# Antibody replacements at the surface of a DUF6894 protein

A glutamine stands out from a helix of the target, a DUF6894 domain-containing protein from Alphaproteobacteria. Leucines and a methionine lie near it, with acidic residues around the rim. The binder facing this site is an antibody Fv, numbered sequentially along each chain.

Target: MPHYHFNVHDGASTLDREGMFLADISAARRQAMLLAGALLEADTDKQRDGRPWLMEVTNQAGEALFRLDFKLTTNAFGPSAL

Starting design: VH: QVQLQESGPGLVKPSETLSLTCTVSGGSITSAMISWGWIRQPPGKGLEWIGSILAGRKTTYNPSLKSRVTISVDTSKNQFSLKMNSMTAADTAVYYCARIDPYIDPDDGSLRGQYIGYWGQGTLVTVSS VL: QSALTQPPSVSGAPGQRVAISCTGSSANIGPDNYVHWYQQLPRTAPKLLIYGNDERPSGVPDRFSGSQSGTSASLVITGLQPEDEADYFCQSNVSGSYILVFGTGTKVTVL

Predicted starting complex, target first:
Amino acid sequence: MPHYHFNVHDGASTLDREGMFLADISAARRQAMLLAGALLEADTDKQRDGRPWLMEVTNQAGEALFRLDFKLTTNAFGPSAL
Amino acid sequence: QVQLQESGPGLVKPSETLSLTCTVSGGSITSAMISWGWIRQPPGKGLEWIGSILAGRKTTYNPSLKSRVTISVDTSKNQFSLKMNSMTAADTAVYYCARIDPYIDPDDGSLRGQYIGYWGQGTLVTVSS
Amino acid sequence: QSALTQPPSVSGAPGQRVAISCTGSSANIGPDNYVHWYQQLPRTAPKLLIYGNDERPSGVPDRFSGSQSGTSASLVITGLQPEDEADYFCQSNVSGSYILVFGTGTKVTVL
Repeated sequence: MPHYHFNVHDGASTLDREGMFLADISAARRQAMLLAGALLEADTDKQRDGRPWLMEVTNQAGEALFRLDFKLTTNAFGPSAL
Repeated sequence: QVQLQESGPGLVKPSETLSLTCTVSGGSITSAMISWGWIRQPPGKGLEWIGSILAGRKTTYNPSLKSRVTISVDTSKNQFSLKMNSMTAADTAVYYCARIDPYIDPDDGSLRGQYIGYWGQGTLVTVSS
Repeated sequence: QSALTQPPSVSGAPGQRVAISCTGSSANIGPDNYVHWYQQLPRTAPKLLIYGNDERPSGVPDRFSGSQSGTSASLVITGLQPEDEADYFCQSNVSGSYILVFGTGTKVTVL
């Protein structure tokens, strides 16, 4: 069963040293989405500043498999944000 | 071989704030998918979950206690802490720290709740004037 | 903050079978929310006994088994031993949340 690490980067890096065994990459994407949703819900004020938030999921060797990117753009209707 | 150790005062005066710390060894408090929590047990009574922190970032509290509870982390010391304001005699209990693991359905990868994989040994907190 | 309901006590002679019910609602037991069980020996911390409705951690004898049906769960002890005299708690989550809910607890007495 493959082993996945869910690393979070939002200005500071939080590395998931323990990781988790999951059946396949589809299971890893599901867990990444669930975890990201929970963590982003708790920290909505940081997203108002336009700070990037991402989760990088790696295998046991540290190779990146996929990532989730989230950015709340508070001035999306301001073409000056250009 | 995760181990959890509670520390803090055993005696608190009414209306004061309880402060407890849990030191974690054999695992990281910022591990993804892992929650770290506090449970209490009044003498001769049942278990009550107080709250927990997911991956060192997201706190969730028992709604009945939420107004007076704060859980925080110190990642440099691999510790998490409980503060509980306005203590009364009813808060006299053994306080446990815990590692709380997700149950992931092996068939479809769905989260089917959480369970407490590891308990600390507990620390008695007495609230007495 | 609704608790899961358990009988306050059950008893049996050595070698007998006892069962402990854990009754919840669709808000805390069901196909999305599995039940876990803890054994608390006298004057000790609880320990994990059953997780995911029916899974035993390493070191837990196979005379302990769990099941879940509808909004209820059951822990069964067969071949009851004197050392099984303890308090037993079920636990689940409130559906769709990270809120934990414990059962009211059951004292097992070995006669």

All structures and outcomes here come from computational prediction and assessment of the interface, not from measurement. Each candidate is compared with the current lead, initially the starting design.

## Heavy G109R

G109R in CDR-H3 is predicted to weaken binding sharply. The glycine backbone hydrogen-bonds to target Gln31, whereas the arginine candidate has no reliable placement on the target. Such a close backbone approach probably leaves little room for a long side chain.

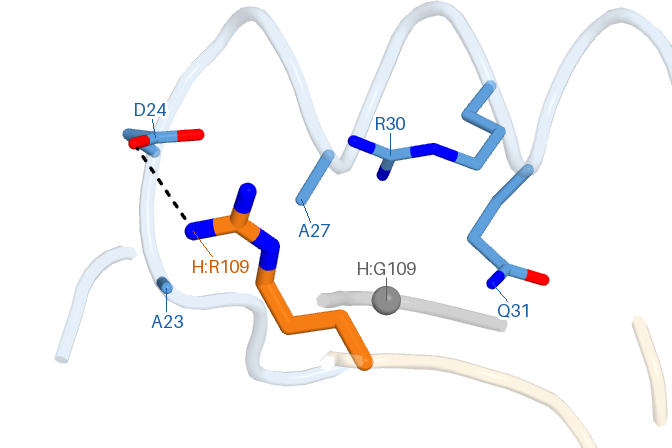
Heavy G109R near target Ala27, Arg30 and Gln31, with the old side chain gray, the new one orange and target residues blue. Dashes in these pictures mark polar contacts in a single prediction; the text counts only contacts that most of the models share.

## Heavy I104H

I104H, also in CDR-H3, is expected to give a much weaker binder. Isoleucine rests against target Gln31, but with histidine the complex becomes uncertain. A polar ring may fit poorly where an aliphatic group sits.

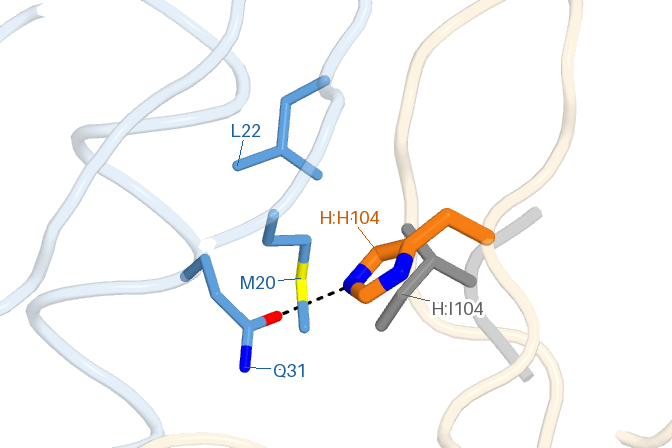
Heavy I104H beside target Met20, Leu22 and Gln31.

## Heavy L54W

L54W is computed to be highly unfavorable. This CDR-H2 leucine meets target Leu35 and Leu39, and no dependable arrangement emerges with tryptophan. The patch is hydrophobic, but the indole is probably too large for it.

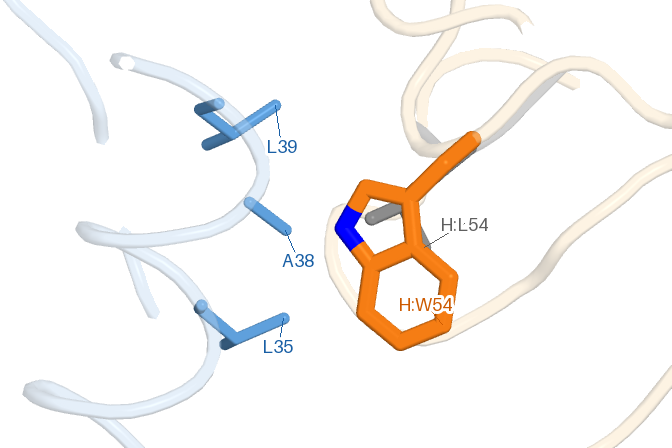
Heavy L54W with target Leu35, Ala38 and Leu39.

## Heavy A32G

A32G in CDR-H1 is predicted to diminish binding. Alanine contacts target Phe6 and Asp16, hydrogen-bonding to the latter through its backbone. The glycine candidate cannot be placed reliably, perhaps because losing the methyl group removes packing and loosens the loop.

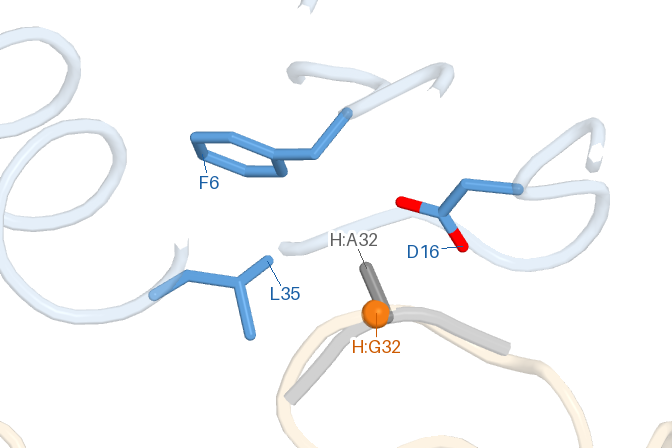
Heavy A32G near target Phe6, Asp16 and Leu35.

## Heavy S31T

With S31T, the antibody is expected to be a weaker binder. The CDR-H1 serine hydrogen-bonds to target Glu18, while threonine leaves the docking in doubt. The hydroxyl survives, so the added methyl may crowd the loop or misdirect that bond.

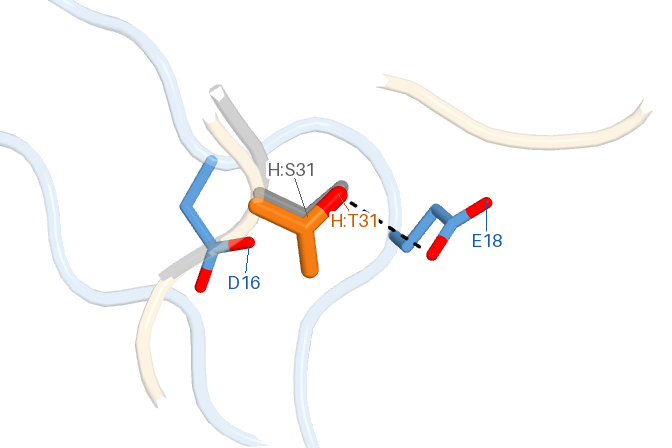
Heavy S31T beside target Asp16 and Glu18.

## Heavy R57H

R57H is predicted to diminish binding greatly. From CDR-H2, arginine forms a salt bridge with target Asp10, hydrogen-bonds to Thr14 and lies against Val8 and Leu39. Histidine yields no trustworthy complex, plausibly because it is shorter and mostly uncharged.

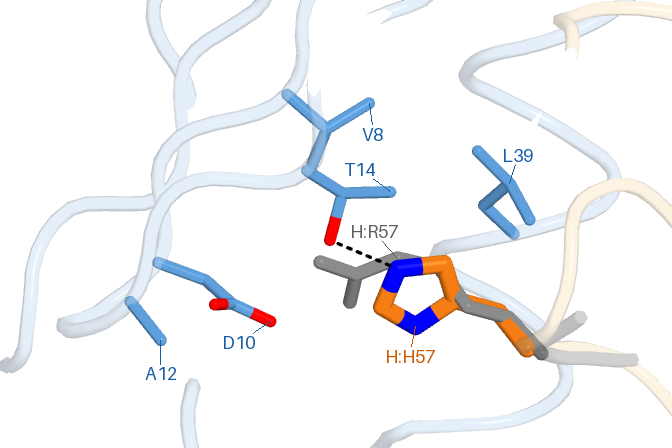
Heavy R57H among target Val8, Asp10, Thr14 and Leu39.

## Heavy P102Y

A much weaker binder is expected from P102Y. The CDR-H3 proline touches target Met20, and the tyrosine candidate's position is unresolved. The replacement adds bulk and releases a backbone restraint, either of which could disturb the loop.

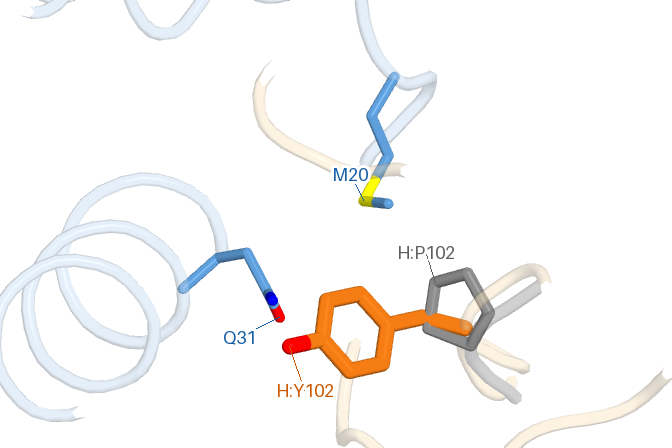
Heavy P102Y near target Met20 and Gln31.

## Heavy A32V

A32V is computed to be strongly unfavorable, more so than glycine at this position. No reliable complex remains to replace alanine's contacts with target Phe6 and Asp16. Together, these candidates suggest a space that suits a methyl group but cannot take a branched side chain.

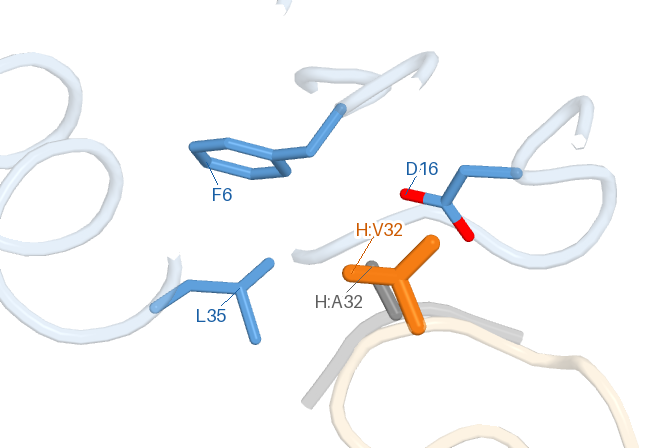
Heavy A32V near target Phe6, Asp16 and Leu35.

## Heavy T30P

T30P is predicted to weaken binding. The CDR-H1 threonine leans against target Thr14, while proline makes the placement uncertain. Its ring removes a backbone NH and may distort the loop. The starting design remains the current lead.

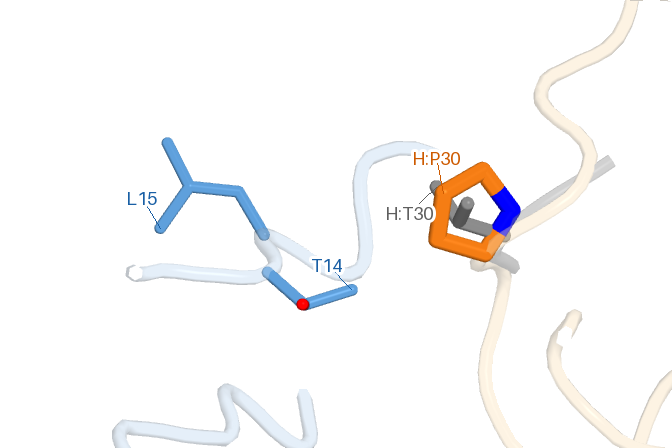
Heavy T30P beside target Thr14 and Leu15.

## Heavy I104V

I104V is predicted to strengthen binding and becomes the current lead. Valine keeps isoleucine's contact with target Gln31 and adds Met20. Nearby, heavy Pro106 now touches target Met1 and forms a backbone-to-backbone hydrogen bond with Ala23.

CDR-H1 gives something up: heavy Thr30 leaves target Thr14, and heavy Ala32 loses its Phe6 contact and its hydrogen bond to Asp16. The smaller side chain seems to let CDR-H3 settle differently while keeping the aliphatic character that histidine lacks.

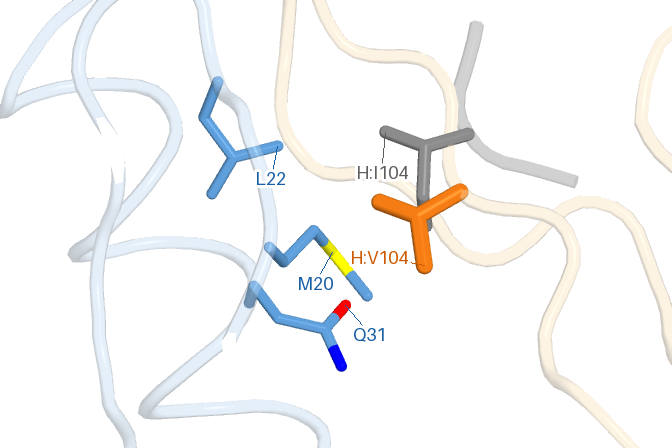
Heavy I104V beside target Met20, Leu22 and Gln31.

## Heavy D101H + D107Y

D101H + D107Y, both in CDR-H3, is predicted to boost binding, and the pair is carried forward. Position 101 has no lasting target contact with either residue. Asp107 only grazes target Ala23 and Ala27, whereas tyrosine lies against Met1 and Ala23. An aromatic ring plausibly suits these nonpolar neighbors better than a carboxylate, but neither replacement is tested alone, so the credit cannot be divided.

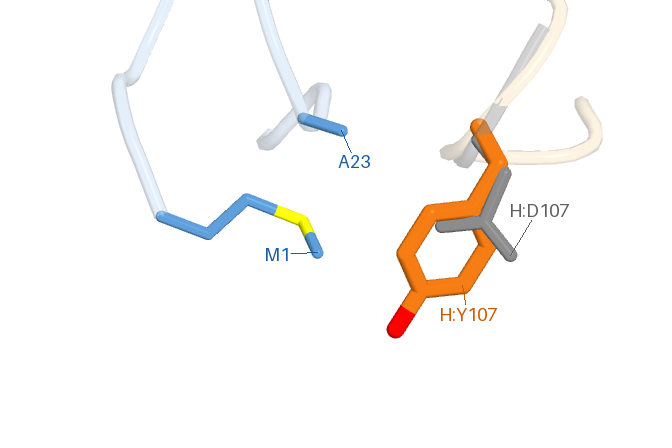
Heavy D107Y with target Met1 and Ala23.

## Heavy S31R + D105S

S31R + D105S is computed to be very unfavorable and is dropped. In the current lead, Ser31 merely brushes target Thr14 and Leu15, and Asp105 in CDR-H3 skims Leu22. The candidate has no dependable docking. Crowding at position 31 would fit the threonine result, but losing the aspartate could also unsettle CDR-H3.

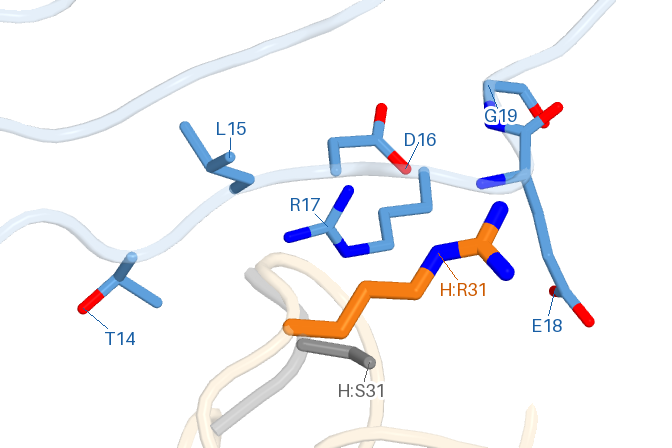
Heavy S31R laid onto the earlier design's pose, near target Thr14, Leu15, Asp16 and Glu18.

## Heavy Y103A

Y103A is expected to make a stronger binder and joins the current lead. Neither tyrosine nor alanine holds a contact with the target here, but heavy Asp108 recovers the backbone hydrogen bond to target Arg30 seen in the starting design. The effect appears indirect, perhaps through the shape of CDR-H3.

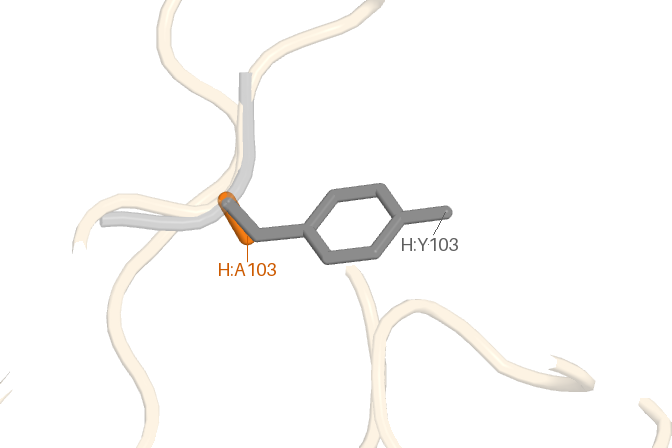
Heavy Y103A, with no target residue close enough to be drawn.

## Heavy S110Y + light N93T

Heavy S110Y + light N93T leaves predicted binding about the same and is not retained. In CDR-H3, serine only skirts target Arg30, Gln31 and Leu34, while tyrosine lies against Arg30 and hydrogen-bonds to it. Light position 93, in CDR-L3, has no persistent target contact before or after. The added contacts bring no evident net gain.

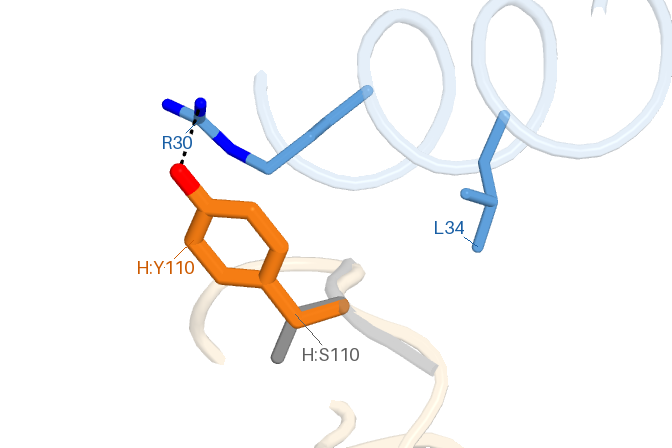
Heavy S110Y beside target Arg30 and Leu34.

## Light N93T

On its own, N93T is computed to be neutral, so the current lead stands. Neither asparagine nor threonine engages the target steadily. This suggests that the light-chain replacement is not masking a benefit from heavy S110Y in the pair.

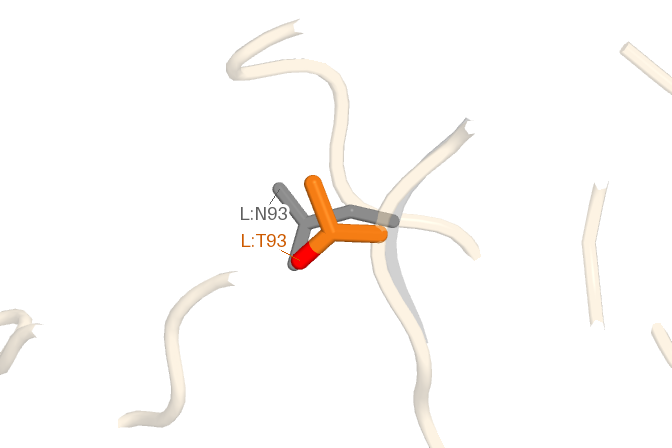
Light N93T, with no target residue near enough to be shown.

## Heavy D108S

D108S is expected to bind about as well as the current lead and is not adopted. Both residues hydrogen-bond to target Arg30 through the CDR-H3 backbone, which probably explains why the negative charge is dispensable.

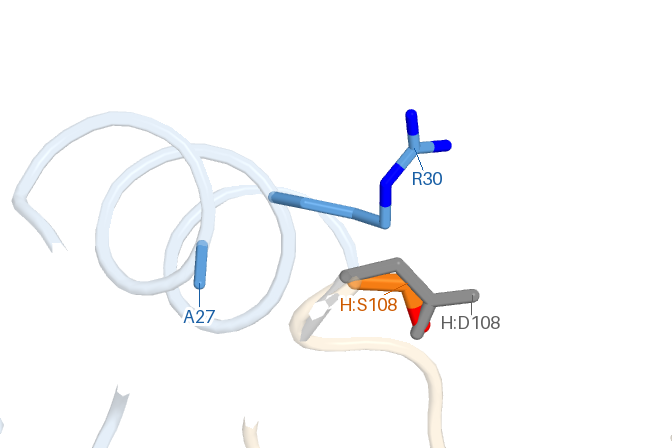
Heavy D108S near target Ala27 and Arg30.

## Heavy D101H + Y103A + I104V + D107Y

The best design overall carries these replacements, all in CDR-H3. It is expected to be a far stronger binder than the starting design, and its interface is predicted with confidence.

Final design: VH: QVQLQESGPGLVKPSETLSLTCTVSGGSITSAMISWGWIRQPPGKGLEWIGSILAGRKTTYNPSLKSRVTISVDTSKNQFSLKMNSMTAADTAVYYCARIHPAVDPYDGSLRGQYIGYWGQGTLVTVSS VL: QSALTQPPSVSGAPGQRVAISCTGSSANIGPDNYVHWYQQLPRTAPKLLIYGNDERPSGVPDRFSGSQSGTSASLVITGLQPEDEADYFCQSNVSGSYILVFGTGTKVTVL

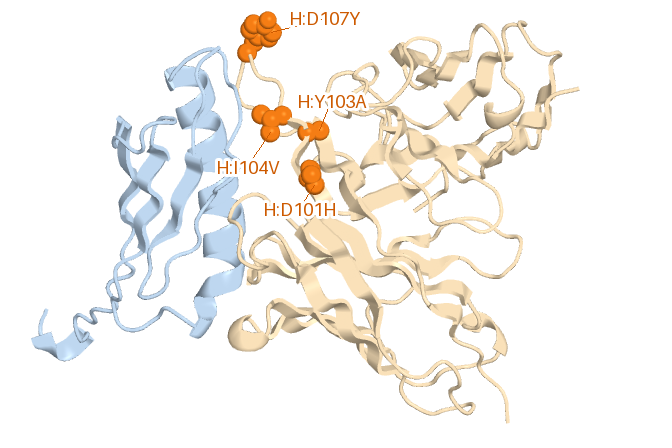
The final complex, with the target pale blue, the binder pale orange and side chains that differ from the start as orange spheres.

## What the target wants

The predictions favor compact nonpolar side chains at the center. Heavy Val104 meets target Met20 and Gln31, and heavy Leu54 meets Leu39. Heavy Met33, never varied, spans target Phe6, Asp16, Met20, Gln31 and Leu35. Heavy Ala32 keeps a small side chain against target Thr14 and Asp16, with a backbone bond to Leu15.

The acidic rim is matched by long, positive side chains. Heavy Arg57 pairs with target Asp10 and Asp43, heavy Lys58 with Glu41, and heavy Arg99 with Glu18, though only Arg57 is probed. Light Tyr98 adds a contact with target Ala38.

CDR-H3 contributes backbone hydrogen bonds from heavy Pro106, Asp108 and Gly109 to target Ala23, Arg30 and Gln31, respectively. The models favor glycine at 109 and alanine at 103 and tolerate serine at 108. They accommodate an aromatic ring at 107, against target Met1 and Ala23, in the company of His101.

The predictions argue against extra bulk at heavy positions 31, 32, 54, 102 and 109, histidine at 57 or 104, glycine at 32 and proline at 30.